A nanobody against the ParE protein of Methylophilus rhizosphaerae

The starting design is a 124-residue nanobody that sets all three CDR loops against the plasmid stabilization system protein ParE from Methylophilus rhizosphaerae, covering an N-terminal strand and the helical surface beside it. Every structure and outcome here is computed, not measured.

Target sequence: MQVIFTQGAIDDLSDLKQSLKPELWKTTKKELEDKLKFIEKNPLAQPVPLELQDINSDFRQGLTRYCRIIYEVVEDNIYIYLICNQARDLNAVFFRRMSQHKI

Starting nanobody: QVQLVESGGGLVQPGGSLRLSCAASGFNLRSFTIAWFRQAPGKEREGVSWLLAVLDSTTYVDSVKDRFTISRHNANNTVYLQMNMLKPEDTAIYYCAAARVVSFDLPKIKFDYWGQGTQVTVSS

Predicted complex (target, then binder):
Amino acid sequence: MQVIFTQGAIDDLSDLKQSLKPELWKTTKKELEDKLKFIEKNPLAQPVPLELQDINSDFRQGLTRYCRIIYEVVEDNIYIYLICNQARDLNAVFFRRMSQHKI
Amino acid sequence: QVQLVESGGGLVQPGGSLRLSCAASGFNLRSFTIAWFRQAPGKEREGVSWLLAVLDSTTYVDSVKDRFTISRHNANNTVYLQMNMLKPEDTAIYYCAAARVVSFDLPKIKFDYWGQGTQVTVSS
């Protein structure tokens, strides 16, 4: 099973890198990598985020100390849709992202 | 359409250095895994270095670790392989390859796009 980043998720990573001091970005990047490795190996082990349970139960989240990764398993692929700071309102960010198209 | 064009190969003495370039067009490198492969005469093509561009994560085979460095330059959509302390054993055709997927199980990545290759010859 392979990981595919949507353009939105790629932009999210660029935004995080630009907004964080270099030393914090290095730590954040490492934690994101470790979580993505876990997700690739165990894609169905992560929970549906509470904020999205009423909207779509197919989305799952992986957490790091600083970030949240929202993804979905579709066939043999893991689609990463959103990577955001945990402090941000997931409902607002997720709704805006999904109204624009997943692909 | 996706295209990869390698350059920077040539003849160099043992201990020398070369920098290979892989210019990408038709796509943004950020969503891809980029790799350098090489094929020596009479041998199978082998992976040398991988870049998971979305995170700038790099991996190397042991035989080139600490001598080769893969890097990416956003402004020109180009991936580089800096090769230092070159040995006769590094003589090969070097290929750049790209896959739209990110995987931490590097041997299982299928690469869909390939360059034409550039010859590197290390000879005294």

Numbering runs sequentially along each chain. In CDR1, Arg30 hydrogen bonds to target Ser14. In CDR2, Val54 rests on target Phe5, Leu55 lies against target Leu13, Lys29 and Glu33, Asp56 forms a salt bridge with target Lys17, and Ser57 hydrogen bonds to target Glu33. CDR3 follows the strand, where Val101 meets target Gln2 and Val102 pairs backbone to backbone with target Val3. It then reaches a helix, with Ser103 bonding to target Glu40 and Phe104 lying on target Leu36 and Lys37. This design is our first reference, the best so far, on which new mutations are made and judged.

In round 1, binding with R30F and D56Q is predicted to worsen. The pair removes the side chains that bond to target Ser14 and Lys17, which may explain the loss. The variant cannot be placed reliably, however, so its contacts are unknown. The starting design stays the reference.

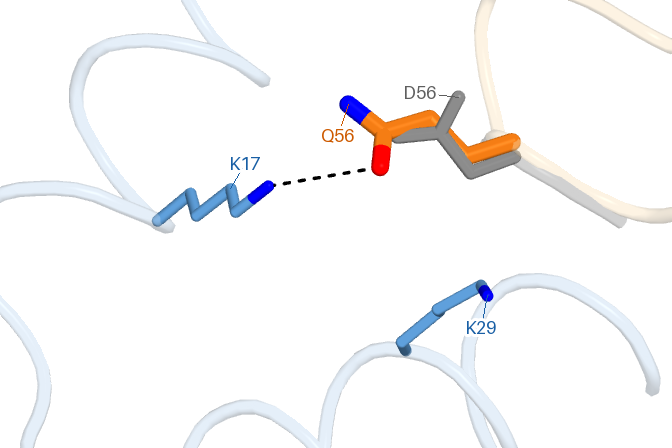
D56Q is shown with target Lys17 and Lys29, with the old side chain in gray, the new one in orange and target residues in blue. Throughout, dashed lines are the polar contacts of just the one model drawn; the text goes by what most predictions agree on, which may be fewer bonds.

Round 2 examines S31G, and the predicted result is a gain in binding over the reference. Serine and glycine alike only graze target Ile10, but other binder residues pick up contacts: Arg30 bonds to the backbone of target Ile10, Val54 packs against that same residue, and Leu55 reaches target Trp25. Glycine, being small and flexible, perhaps lets the loops settle closer. S31G is carried forward.

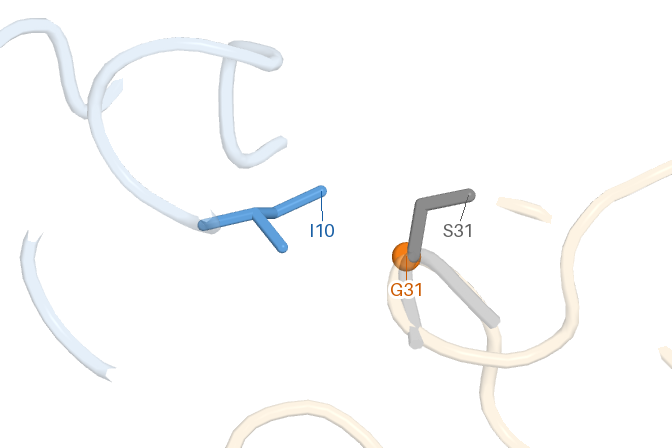
S31G is shown beside target Ile10.

With F32Y and F104W in round 3, the nanobody is expected to bind more avidly. Binder position 32 has no lasting contact before or after. Trp104 keeps the packing on target Leu36 and Lys37 and the backbone bond to Glu40, and it adds both packing and a hydrogen bond with target Glu33. An indole offers a broader face than a phenyl ring, plus an NH suited to a carboxylate, so it is a plausible contributor, though the mutations are not separated. Elsewhere, binder Arg100 bonds to the backbone of target Phe5, Leu55 trades target Trp25 for Glu33, and Val54 leaves target Ile10. Both mutations are kept.

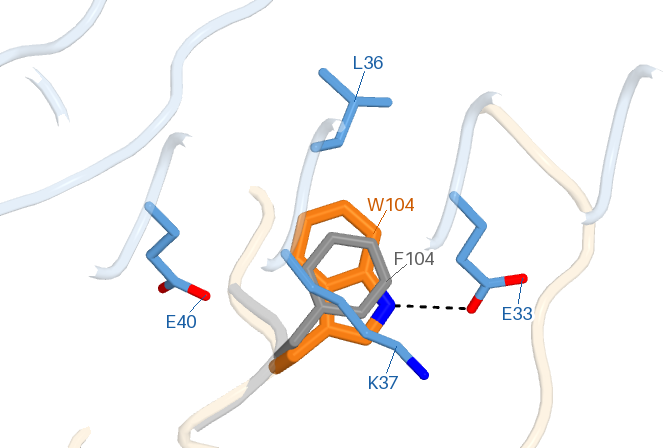
F104W is shown with target Glu33, Leu36, Lys37 and Glu40.

Round 4 brings L55F and S57T, whose computed effect on binding is favorable. Phe55 retains the leucine's contacts, including a backbone bond to target Lys29, and extends to target Phe5, Leu32 and Leu36. The ring seems to fill a hydrophobic patch between strand and helices that leucine only partly covers. Thr57 preserves the hydrogen bond to target Glu33 and, with its extra methyl, also packs against it. The pair shares the credit and joins the reference.

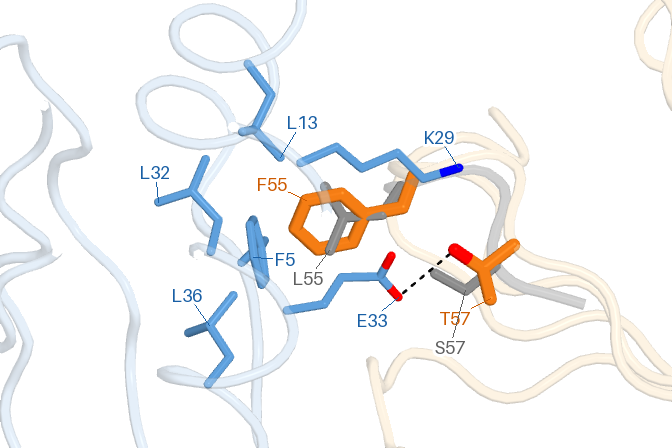
L55F and S57T are shown with target Phe5, Leu13, Lys29, Leu32, Glu33 and Leu36.

In round 5, binding with L52R and T57S is predicted to weaken. Neither leucine nor arginine at binder position 52 holds a steady contact. Ser57 still hydrogen bonds to target Glu33 but no longer packs there. The missing methyl may matter, although an indirect effect of the arginine is also possible. Neither is kept.

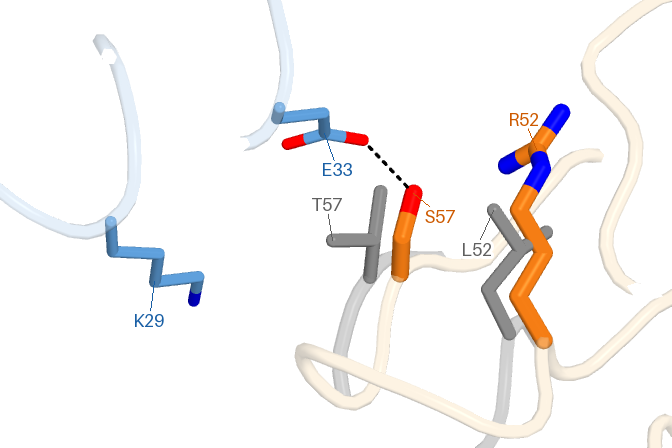
T57S and L52R are shown with target Lys29 and Glu33.

Round 6 tests V101W and V102I, and the modelled result is a loss of binding relative to the reference. Trp101 lies on target Gln2 as valine does. Ile102 keeps the backbone pairing with target Val3 and the contact with Phe5, and adds packing on Val3. Nothing in these contacts explains the loss, and both valines stay.

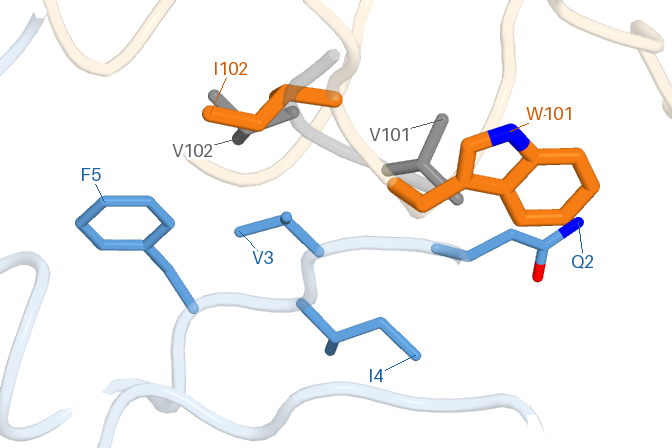
V102I and V101W are shown along target Gln2, Val3, Ile4 and Phe5.

With G31L and S103T in round 7, the nanobody is expected to bind less tightly. Leu31 packs against target Phe5 and Ile10, where glycine hardly makes contact, and Thr103 keeps the bond to target Glu40. Binder Asn28 gains a bond to target Gln7 and Val102 gains packing on target Val3, but Val54 loses target Leu13. Bulk at position 31 may nudge CDR2 out of place, though the threonine could also be responsible. Despite the added contacts, the reference stands.

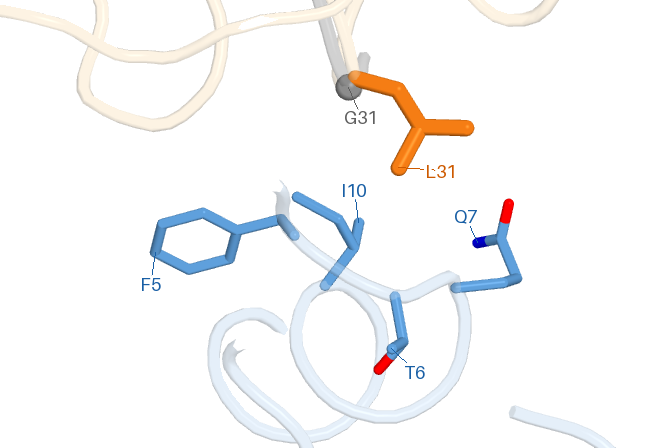
G31L is shown with target Phe5, Thr6, Gln7 and Ile10.

Round 8 takes L52R alone, and its computed effect on binding is unfavorable. Where leucine makes no steady contact, arginine brushes target Glu33, while binder Thr57 loses its packing on that glutamate and Trp104 loses its hydrogen bond to it. The arginine appears to disturb the glutamate's existing partners without supplying a salt bridge, and it could account for round 5 as well. Leu52 stays.

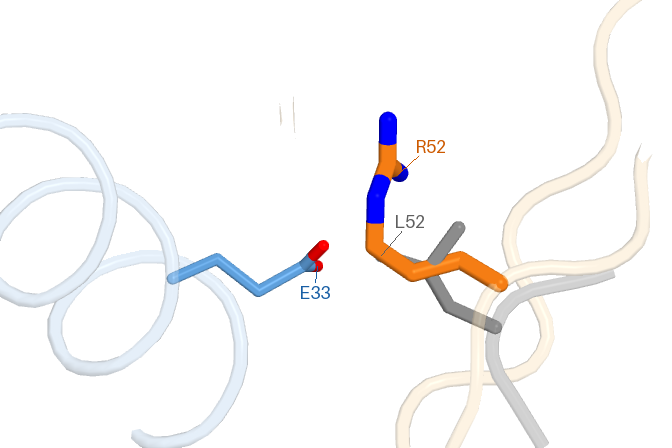
L52R is shown with target Glu33.

In round 9, binding with T57S and D105S is predicted to decline. Ser57 again keeps the hydrogen bond to target Glu33 and gives up the packing. Binder Asp105 only skims target Glu40, and its replacement skims Glu40 and Lys41. This fits a useful role for the threonine methyl without isolating it, and both mutations are dropped.

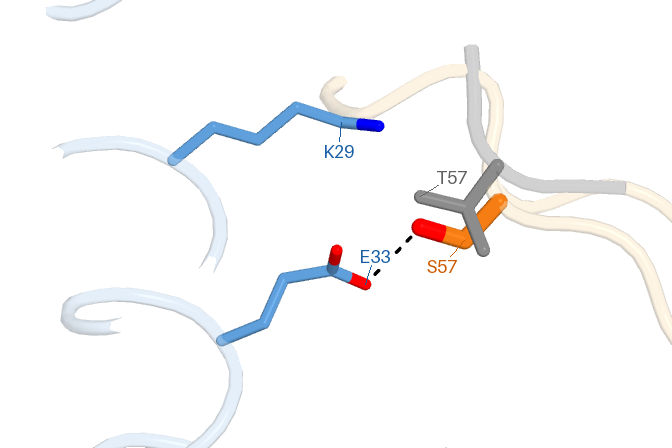
T57S is shown with target Lys29 and Glu33.

Round 10 examines F55M with D105S, and predicted binding falls below the reference. Met55 holds on to target Lys29 and Glu33 but lacks the ring's contacts with Phe5, Leu13, Leu32 and Leu36. Binder Val54 also loses target Leu13, while position 105 remains marginal. A slender, flexible side chain probably covers this patch less well than a flat ring. The reference is unchanged.

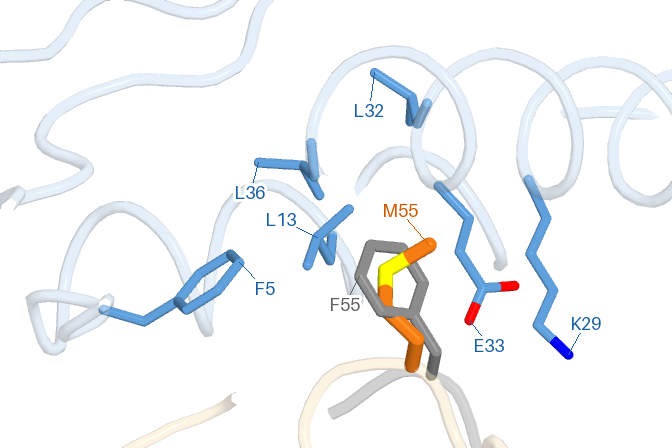
F55M is shown with target Phe5, Leu13, Lys29, Leu32, Glu33 and Leu36.

With F55Y and V102G in round 11, the nanobody is expected to bind far less avidly. No reliable pose emerges, so any explanation is conjecture. Tyrosine would bring a hydroxyl into the largely hydrophobic surroundings of binder Phe55, while glycine would remove the packing on target Phe5 and could loosen the backbone pairing with Val3. Neither is adopted.

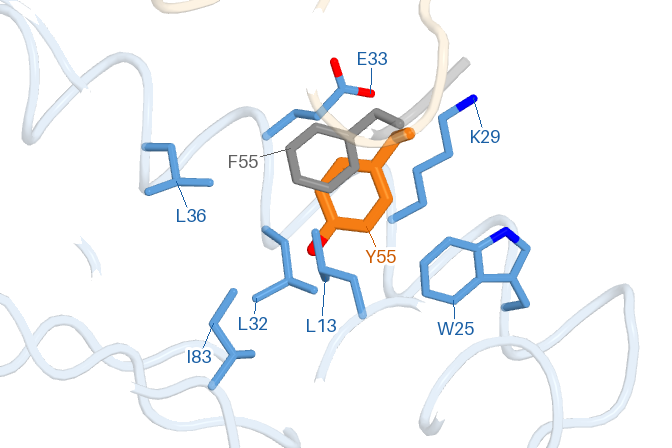
F55Y, laid onto the reference pose, is shown with target Leu13, Trp25, Lys29, Leu32, Glu33, Leu36 and Ile83.

Round 12 brings V101Q, whose computed effect on binding is neutral. Glutamine rests against target Gln2 just as valine does, suggesting that this contact does not require a hydrophobic side chain. The reference keeps Val101.

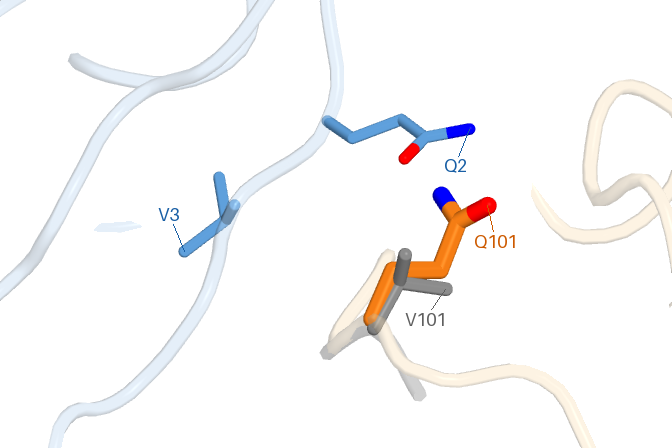
V101Q is shown beside target Gln2 and Val3.

In round 13, binding with V54I and F55M is predicted to worsen. Ile54 touches the same target residues as valine: Phe5, Ile10 and Leu13. Met55 reaches target Leu32 this time but still misses Phe5, Leu13 and Leu36. The contacts again suggest that losing the ring is costly, and the pair is set aside.

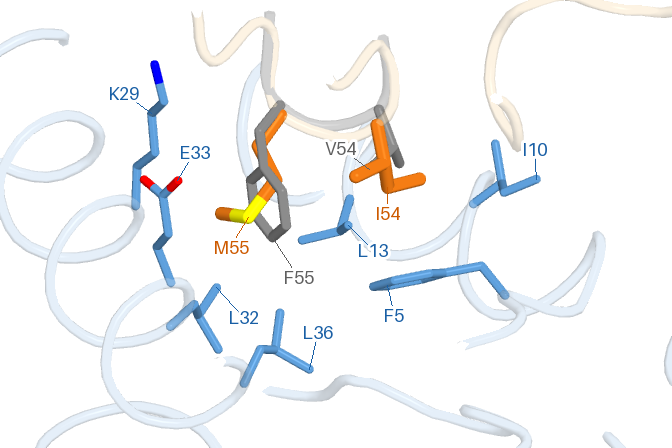
F55M and V54I are shown with target Phe5, Ile10, Leu13, Lys29, Leu32, Glu33 and Leu36.

Round 14 tests V54T and D105L, and the modelled result is a large loss of binding. The variant has no dependable placement on the target. Threonine would put a hydroxyl against target Phe5, Ile10 and Leu13, and leucine would replace a charged residue at the rim, near target Glu40, with a greasy one. Either could do harm, and neither is kept.

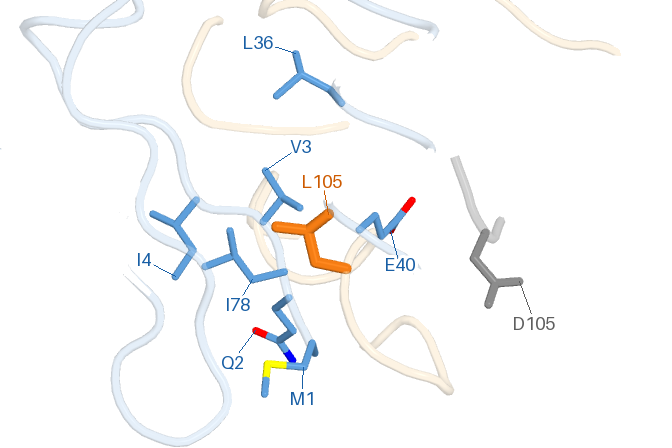
D105L, laid onto the reference pose, is shown with target Met1, Gln2, Val3, Ile4, Leu36, Glu40 and Ile78.

With D56E in round 15, the nanobody is expected to bind much more weakly. In the reference, Asp56 only grazes target Lys17 and Lys29, and Glu56 makes no steady contact at all. Binder Arg30 also loses its packing on target Ile10, as does Thr57 on target Glu33. These changes seem modest for so large an effect. Since the charge is conserved, the shorter aspartate may help shape the CDR2 turn. Asp56 stays.

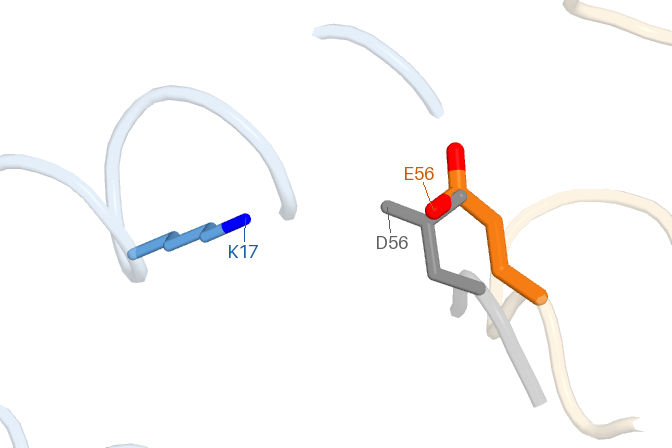
D56E is shown with target Lys17.

Round 16 brings F55L and W104F, and their computed effect on binding is unfavorable. Both restore starting residues. Leu55 picks up target Trp25 but loses Phe5, Leu32, Glu33 and Leu36, while Phe104 keeps its packing but cannot hydrogen bond to target Glu33 through its ring. Binder Val102 gains packing on target Val3, evidently not enough to compensate. The larger aromatics are retained.

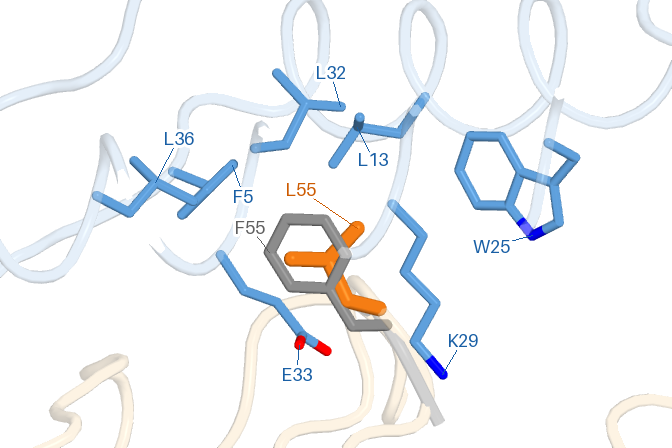
F55L is shown with target Phe5, Leu13, Trp25, Lys29, Leu32, Glu33 and Leu36.

In round 17, binding with R100W is predicted to weaken. Both side chains make only glancing contact with target Ile4, and binder Asp56 even regains its salt bridge to target Lys17. The contacts do not account for this result. Arg100 remains.

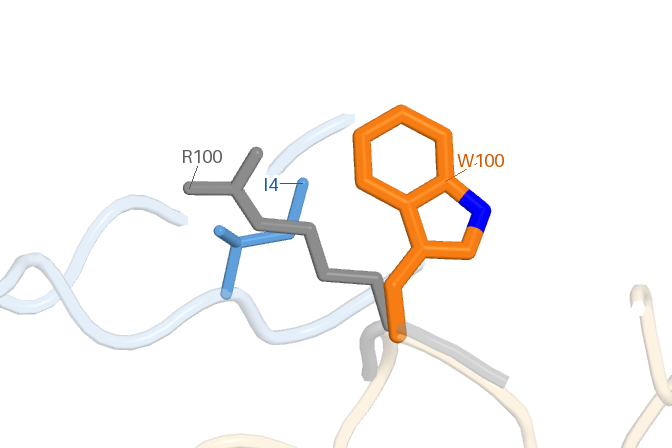
R100W is shown beside target Ile4.

Round 18 examines R30Y and F55Y, and predicted binding falls far below the reference. There, Arg30 packs on target Ile10, forms a salt bridge with Asp11 and hydrogen bonds to Ser14. Tyr30 exchanges all this for packing on target Leu13, Ser14 and Lys17. Tyr55 loses target Phe5, Leu13 and Leu32, as might happen if its hydroxyl resists burial. Binder Arg100 gains target Ile10, while Thr57 loses its packing on target Glu33. The cost cannot be divided between the mutations, and both are dropped.

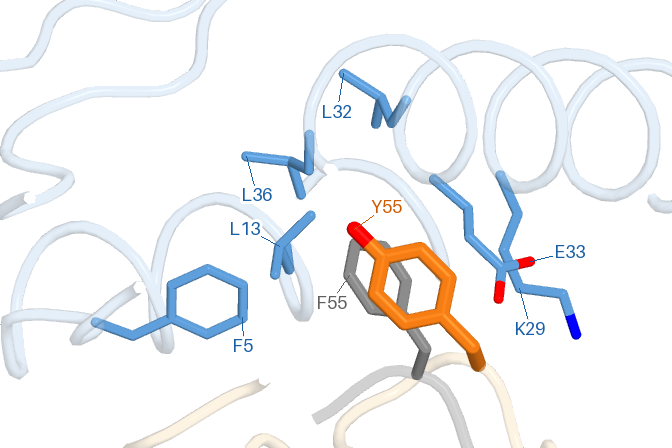
F55Y is shown with target Phe5, Leu13, Lys29, Leu32, Glu33 and Leu36.

With L29Q and V54I in round 19, the nanobody is expected to bind about as well as before. Binder position 29 has no steady contact in either form, and Ile54 matches valine on target Phe5, Ile10 and Leu13. Unless the two mutations offset each other, isoleucine is tolerated, which makes methionine the likelier cause of the loss in round 13. The reference is unchanged.

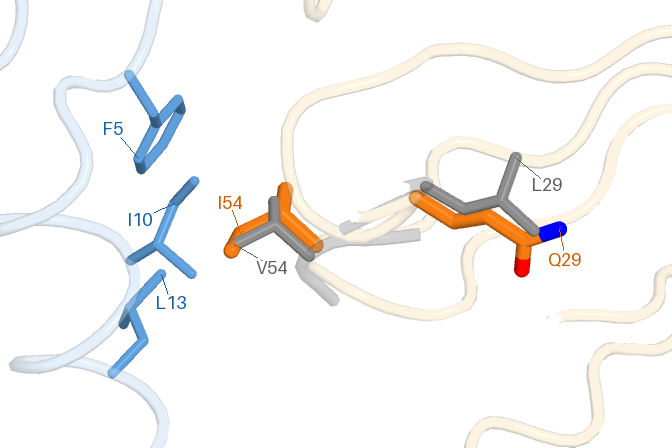
V54I and L29Q are shown with target Phe5, Ile10 and Leu13.

The best design overall is the one from round 4, carrying S31G, F32Y, L55F, S57T and F104W. It is predicted to bind far better than the start, and its interface is modelled with confidence.

Final nanobody: QVQLVESGGGLVQPGGSLRLSCAASGFNLRGYTIAWFRQAPGKEREGVSWLLAVFDTTTYVDSVKDRFTISRHNANNTVYLQMNMLKPEDTAIYYCAAARVVSWDLPKIKFDYWGQGTQVTVSS

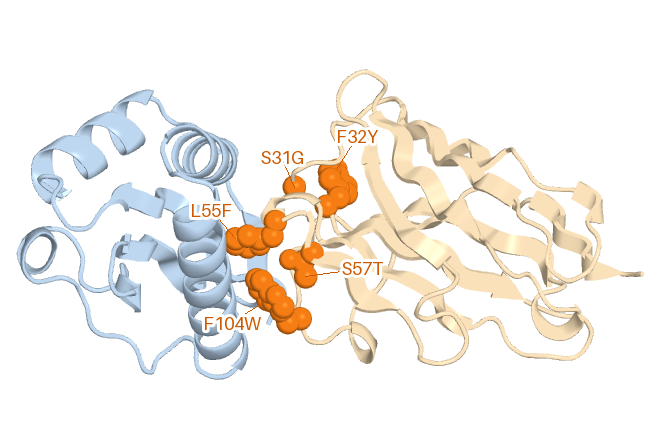
The whole final complex is shown with the target in pale blue, the binder in pale orange and the side chains that differ from the start as orange spheres.

Against this target, the predictions favor a binder that covers the hydrophobic patch formed by target Phe5, Ile10, Leu13, Leu32 and Leu36, using phenylalanine at binder position 55 and valine, or probably isoleucine, at 54. Beside the patch, they favor side chains that both pack against and hydrogen bond to target Glu33, as Thr57 and Trp104 do, with the tryptophan also covering target Leu36 and Lys37. Polar contacts hold the edges: binder Arg30 with target Asp11 and Ser14, Ser103 with target Glu40, and the backbone of Val102 with target Val3. Glycine is preferred at binder position 31, while 101 accepts valine or glutamine.

The clearest things to avoid in the binder, each tested alone, are glutamate at 56, arginine at 52 and tryptophan at 100, even though these positions scarcely touch the target. On the weaker evidence of paired mutations, the predictions also disfavor a hydroxyl at 54 or 55, losing the ring at 55, an aromatic in place of Arg30, glycine at 102, and added bulk at 101 and 102 together.